# Replacements in a nanobody against a halobacterial copper-binding protein

The target was a plastocyanin/azurin family copper-binding protein from Halobacteria, or possibly one domain of it.

Target sequence: MAQETVKMEEYSFDPVRKTVSPDTAVVWKNVGSASHVVDSVQFHDVADQWQLRTQVLRSGDSAVYEFSEEGIYEYYCGLQGEDMCGVVLVGDVSLSKRLPCE

Starting nanobody, numbered sequentially rather than by an antibody scheme: QVQLQESGGGLVQAGGSLRLSCAASEHISNILVLGWFRQAPGKEREFVAAIDLFEGSKYYADSVKGRFTISRDNAKRTQYLQMSSLKPEDTAVYYCAASNIFSKDGDPSTYNYWGQGTQVTVSS

Co-folded model of the target and the binder:
């Protein structure tokens, strides 16, 4: 299974948009000092519904989710609000609309 | 439903060795860490060892460093805790655990899956 990382910085996910192939494990790693969470959300109708709500991730903590199906999977940090958000693009998909954090 | 099952516990003399095994009944999605904890009577459950499945890093409590080794079999859904130079203070119920969260602090509240435990008794 492929493995990819998204960093959680003080006020942002890096990268905001992450493209991966199906059957990829994405690891969110908190490299900042603030605590964060990864909460699934559907900002746009074209995005897929999914379920992720991590526990609080303190500095140095990580969380993982395995993406098996093509789609558009939006999320945000529930502690910071929608100004800290991102999307995982699985497979040959694209999101032409802007995210709240863009 | 995923179940974790420990085996290999028992009675051993001080200075001896034991190898604990932990098997998962089926594949567990979204697992980042495998770990071992222990609990002696009247004490809180404490961290023993963990292995990060993404980076492969291994972590040990200071009290077991150099004596215990965590490992896993890539072909099987099984992890191991090799215990050497055992001391009476290692006497405890040992639990294997797994989580989609990794924290270096060894916090048991971050672990999602737990086994039922296996007793290790070290006699003097």
């Amino acid at each position: 299974m492929a493995q990819e990382t998204v960093k959680m910085e003080e006020y942002s996910f890096d990268p905001v948009r992450k493209t991966v192939s199906p059957d990829t494990a994405v690891v969110w790693k908190n490299v900042g000092s603030a605590s964060h969470v990864v909460d699934s959300v559907q900002f746009h109708d074209v995005a897929d519904q999914w379920q992720l709500r991590t526990q609080v991730l303190r500095s140095g903590d990580s969380a993982v989710y395995e993406f098996s199906e093509e789609g558009i999977y939006e999320y945000y940090c529930g502690l910071q609000g929608e100004d800290m958000c991102g999307v995982v693009l699985v497979g040959d998909v694209s999101l032409s609309k802007r995210l709240p954090c863009e | 439903q995923v179940q974790l099952q420990e085996s290999g516990g028992g009675l051993v003399q001080a200075g001896g060795s034991l190898r604990l095994s932990c098997a998962a009944s089926e594949h567990i999605s979204n697992i980042l860490v495998l770990g071992w904890f222990r609990q002696a009577p009247g004490k809180e459950r404490e961290f023993v060892a963990a292995i990060d499945l993404f980076e492969g890093s291994k972590y040990y409590a200071d009290s077991v460093k150099g004596r215990f080794t965590i490992s896993r079999d890539n072909a099987k859904r099984t992890q191991y805790l090799q215990m050497s130079s055992l001391k009476p203070e290692d006497t405890a119920v040992y639990y294997c655990a797994a989580s989609n969260i990794f924290s270096k602090d060894g916090d048991p509240s971050t672990y999602n899956y737990w086994g039922q435990g296996t007793q290790v008794t070290v006699s003097s």

Every structure and every gain, loss or tie described here was computed, not measured.

## Round 1: F54L

With F54L, predicted binding weakened sharply against the incumbent, the starting design. F54, in CDR2, had rested against Q3 and V27 on the target's strands, and the variant could not be docked with confidence. Leucine is also hydrophobic, so the loss suggested that the ring's size or flatness mattered.

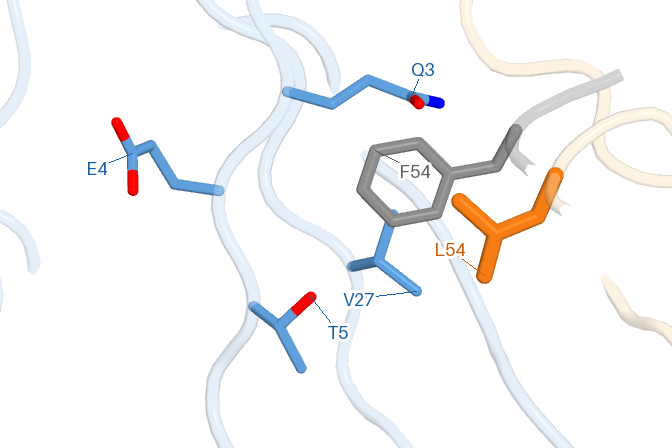
F54L near target Q3 and V27, with the old side chain gray, the new one orange and target residues blue. Here and below, any dashes link polar atoms that lie close in one sampled model; only those that persist from model to model count as bonds in the text.

## Round 2: L32K

L32K greatly destabilized the modelled complex, leaving no reliable pose. L32, in CDR1, had lain across the target's strand residues S62, A63 and V64. These small, uncharged residues offered no partner for lysine's charge, which was probably costly to bury.

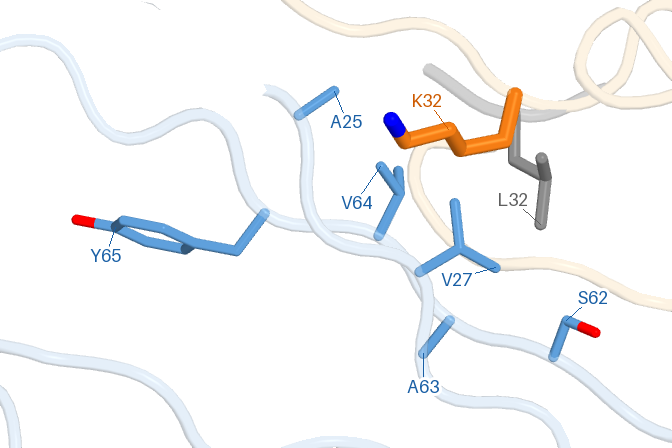
L32K laid onto the earlier design's pose, near target S62, A63 and V64.

## Round 3: N30Y and I101W

For the binder carrying N30Y and I101W, predicted association was strongly disfavored relative to the incumbent. N30, in CDR1, had packed against target Y65 and hydrogen-bonded with E66, while I101, in CDR3, had leaned on target L57. The variant's placement was uncertain. Either bulky ring might have crowded the interface, but their effects could not be separated.

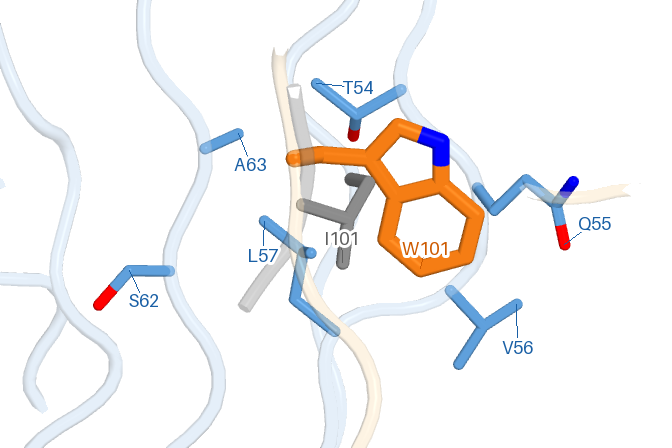
I101W near target Q55, L57 and A63.

## Round 4: I101N and S109T

The I101N and S109T variant was a much weaker predicted binder than the incumbent, with no dependable pose. Asparagine put a polar amide where I101 had met the target's hydrophobic L57, whereas S109, also in CDR3, had only grazed target Q55. Lost hydrophobic packing seemed the likelier cause, though neither replacement was tested alone.

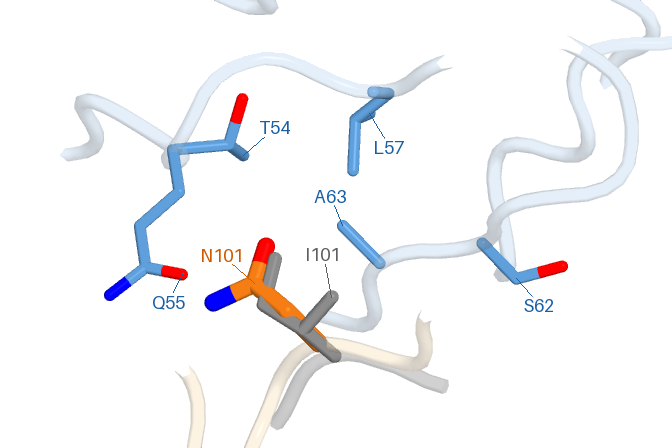
I101N near target Q55, L57 and A63.

## Round 5: F54L and F102H

F54L with F102H was expected to lower affinity substantially, and the binder found no convincing position. F102, in CDR3, had made a backbone-to-backbone hydrogen bond with target S62, which histidine could in principle also make. Because F54L alone had already been very costly, this round revealed little about position 102.

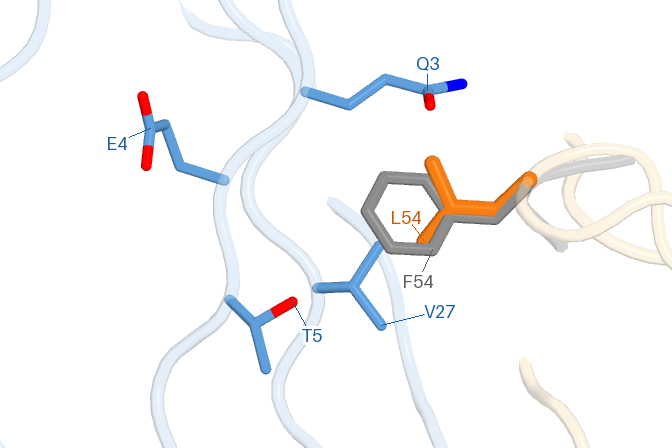
F54L laid onto the earlier design's pose, near target Q3 and V27.

## Round 6: S29T and N30Q

S29T with N30Q was a large predicted loss, and the pose became unreliable. S29, in CDR1, had only brushed target E66, but N30 had hydrogen-bonded to it through both backbone and side chain. Glutamine carries the same amide one carbon farther out, perhaps too far to meet the E66 backbone. Threonine's added branch could also have disturbed the loop.

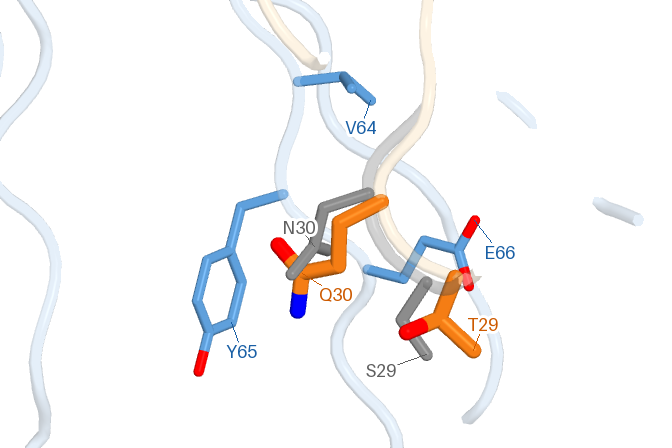
N30Q and S29T near target V64, Y65 and E66.

## Round 7: L32F and S103P

With L32F and S103P, modelled binding fell steeply and no trustworthy pose emerged. Phenylalanine added bulk where L32 had fitted against target S62, A63 and V64. In CDR3, proline removed the hydroxyl and backbone NH of S103, which had hydrogen-bonded to target R58 and D61. Either change could plausibly have caused the loss.

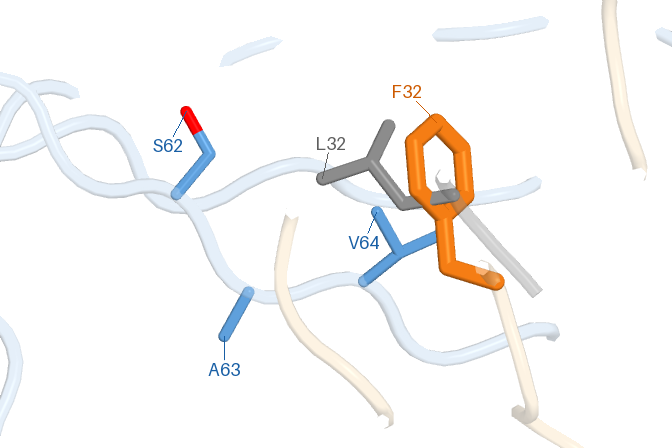
L32F beside target S62, A63 and V64.

## Round 8: N100L

N100L severely destabilized the predicted complex, leaving its arrangement unresolved. N100, in CDR3, had formed a backbone-to-backbone hydrogen bond with target V64. Leucine has the same backbone groups, so that contact did not explain the result. The asparagine side chain may have helped hold the loop in shape.

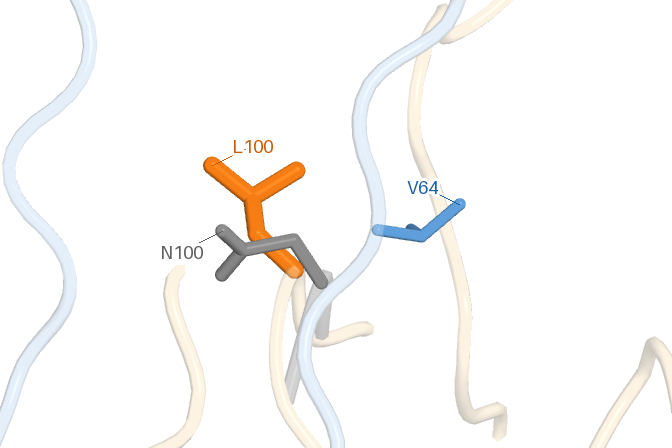
N100L beside target V64.

## Round 9: S29Y and F54M

For the binder carrying S29Y and F54M, computed association was far less favorable than for the incumbent, and docking was inconclusive. Tyrosine brought a large ring to the binder's light contact with target E66, while flexible methionine replaced the rigid ring against target Q3 and V27. The result fitted a need for phenylalanine at 54 without isolating it.

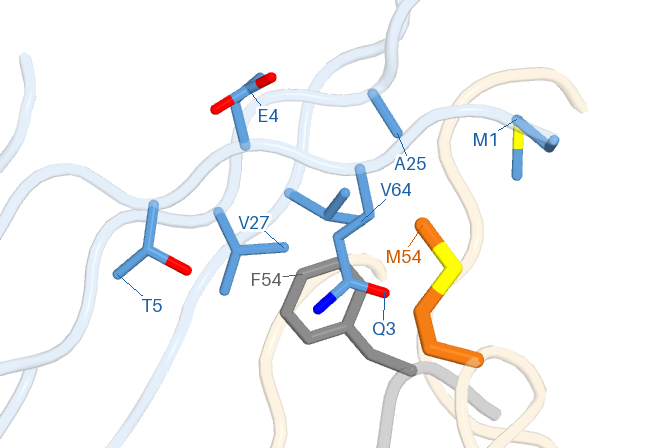
F54M near target Q3, A25, V27 and V64.

## Round 10: S29G

The S29G variant was predicted to bind far more weakly than the incumbent and had no settled pose. The loss of serine's faint contact with target E66 hardly explained so large an effect. Serine may instead have supported the shape of CDR1, and with it the position of neighboring N30.

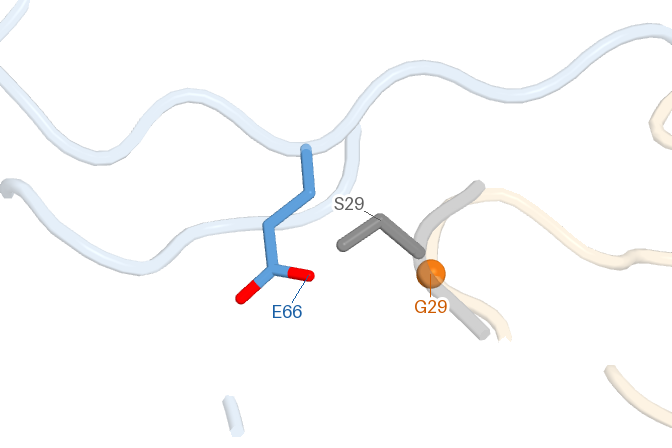
S29G beside target E66.

## Round 11: D107L

D107L was expected to raise affinity, and this variant became the incumbent. D107, in CDR3, had made no steady contact with the target, and leucine only just reached target R58. That touch was a thin explanation, so removing a negative charge or altering the loop may have contributed. In the new model, the binder's F54 also packed against target A25 and V64.

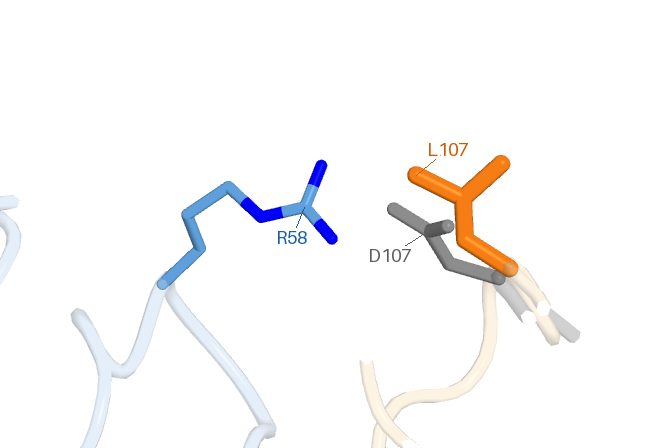
D107L beside target R58.

## Round 12: S29P and F54I

S29P with F54I was a large predicted loss against the new incumbent. P29 still grazed target E66. I54 kept contact with target Q3 and V27 but no longer reached A25 or V64, and the salt bridge from the binder's E55 to target K29 disappeared. The smaller side chain apparently covered less of the patch, although proline might have shared the blame.

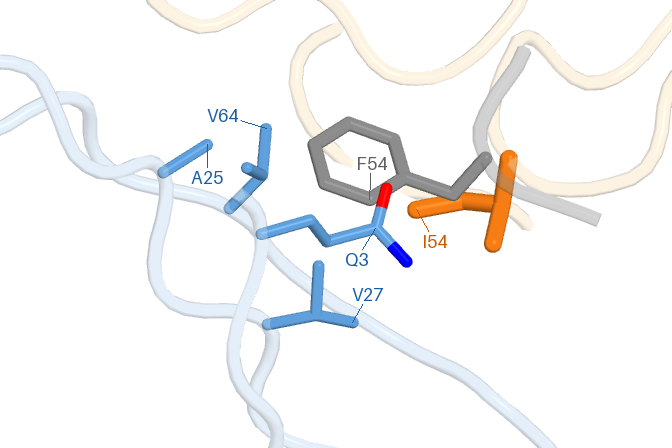
F54I near target Q3, A25, V27 and V64.

## Round 13: N100F

With N100F, predicted binding weakened greatly, and the binder could not be placed reliably. Like leucine, phenylalanine put a hydrophobic side chain on the residue whose backbone had bonded to target V64. Together, these results suggested that the position needed something small and polar.

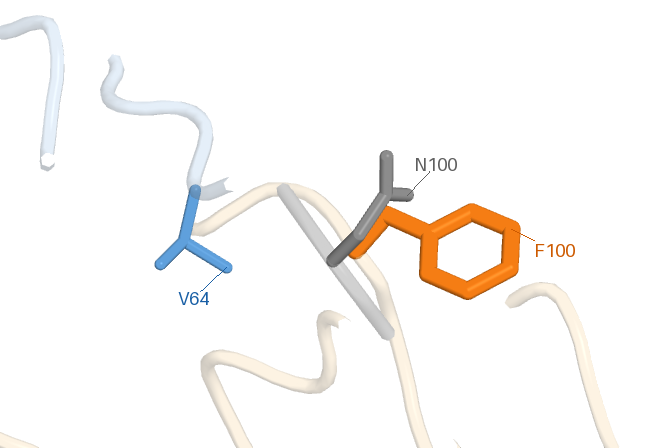
N100F beside target V64.

## Round 14: F54R

F54R heavily destabilized the computed complex, and its pose was doubtful. The ring had covered target Q3, A25, V27 and V64, a mostly nonpolar patch. A flexible, charged arginine was probably a poor substitute on that surface.

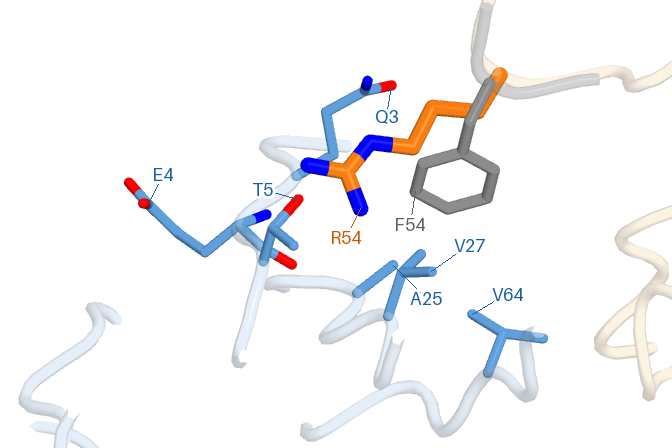
F54R laid onto the earlier design's pose, near target Q3, A25, V27 and V64.

## Round 15: F54I and T110N

For the binder carrying F54I and T110N, predicted association was heavily disfavored, with no credible pose. T110, in CDR3, had made only glancing contact with target Q55, whereas F54 had packed against Q3, A25, V27 and V64. Earlier losses at 54 made isoleucine the stronger suspect.

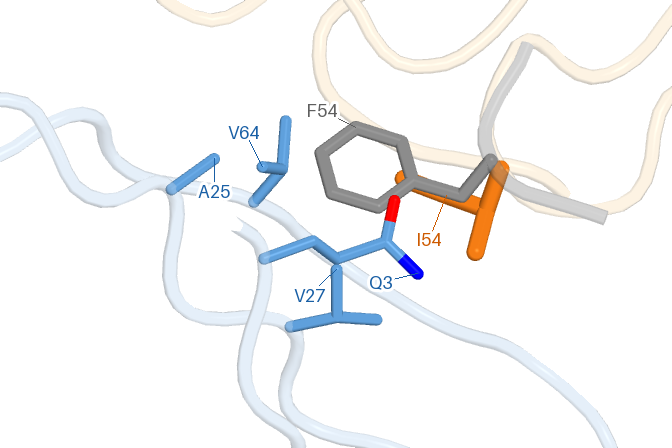
F54I against target Q3, A25, V27 and V64.

## Round 16: D52N and T110N

The D52N and T110N variant was a much stronger predicted binder and became the incumbent, retaining D107L. Position 52, in CDR2, had no steady target contact before or after, and N110 skimmed target Q55 just as threonine had. The contacts therefore did not explain the gain. Removing another negative charge might have helped against this acidic target, but neither replacement could be credited alone.

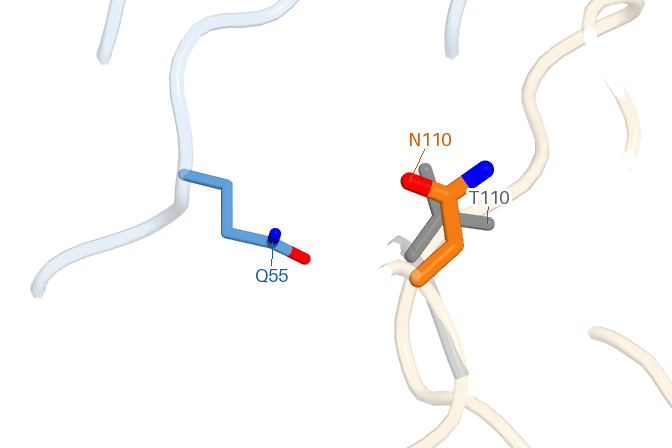
T110N beside target Q55.

## Round 17: N100F and N112D

N100F with N112D was expected to lower affinity greatly relative to the new incumbent. F100 kept the backbone bond to target V64 and added packing against target T54, while position 112, in CDR3, had no steady contact in either form. Extra contact thus did not guarantee a better design. The result agreed with the earlier losses at 100, though the added negative charge might also have hurt.

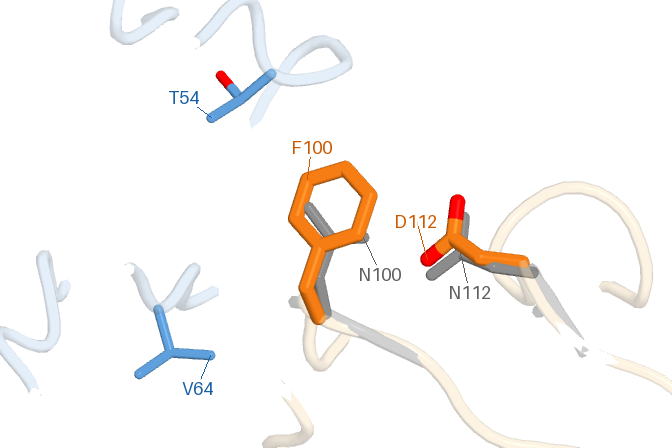
N100F and N112D, with target T54 and V64.

## Round 18: F54L and N110D

F54L with N110D was a large predicted loss, and no firm pose was found. Leucine again replaced the ring that had covered target Q3, A25, V27 and V64, and aspartate added a charge at the marginal contact with target Q55. Given round 1, F54L could have accounted for the loss, leaving the effect of N110D unknown.

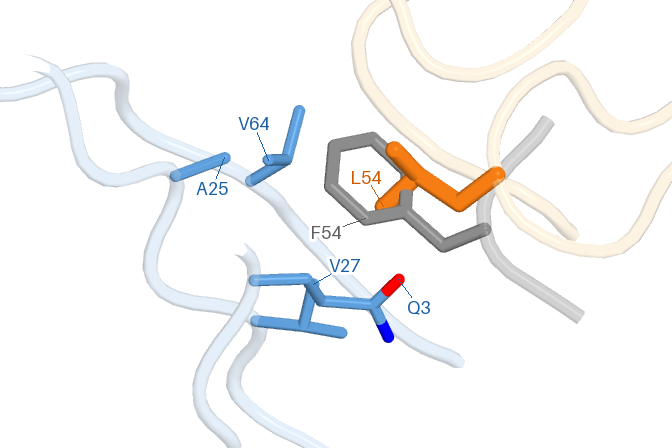
F54L near target Q3, A25, V27 and V64.

## Round 19: F54R

With F54R, predicted binding weakened, though less drastically than in round 14. R54 kept contact with target Q3 and formed a salt bridge with E66, but gave up the packing against A25, V27 and V64. The new charge pair apparently did not repay the lost hydrophobic contact.

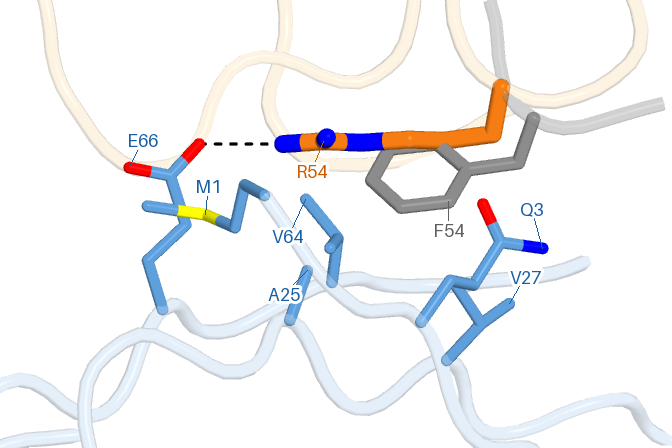
R54 from the F54R replacement, near target Q3, A25, V27, V64 and E66.

## The final design and what the target wants

The best design came from round 16 and carried D52N, D107L and T110N. It had a confidently modelled interface and was predicted to bind far better than the starting nanobody.

Final sequence: QVQLQESGGGLVQAGGSLRLSCAASEHISNILVLGWFRQAPGKEREFVAAINLFEGSKYYADSVKGRFTISRDNAKRTQYLQMSSLKPEDTAVYYCAASNIFSKDGLPSNYNYWGQGTQVTVSS

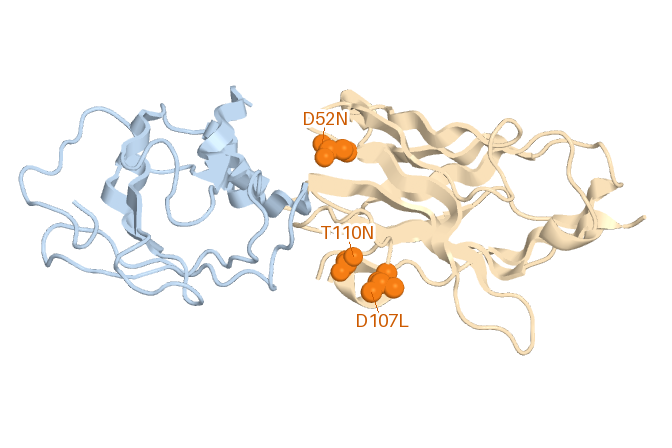
The whole final complex, with the target pale blue, the binder pale orange and the side chains of D52N, D107L and T110N as orange spheres.

The predictions favored a binder that paired its backbone with the target's strand, N100 with V64 and F102 with S62, and surrounded that pairing with well-fitted hydrophobic side chains. F54 had the strongest support, its ring covering target Q3, A25, V27 and V64. Leucine suited binder position 32 against target S62, A63 and V64. I101 packed against target Q55, L57 and A63, although it was never varied alone.

The favored design also kept its polar contacts: the binder's N30 with target E66, S103 with R58 and D61, and salt bridges from E55 to K29 and from D105 to R58. These rested mainly on the models, since none of those binder residues was replaced by itself.

The predictions argued against aliphatic or charged substitutes for F54, lysine at 32, hydrophobic side chains at 100 and glycine at 29. The gains came from positions with little or no target contact, and each improved variant lost an aspartate that had no steady partner on the target. The computed results thus favored preserving the central contacts and making changes around their edges.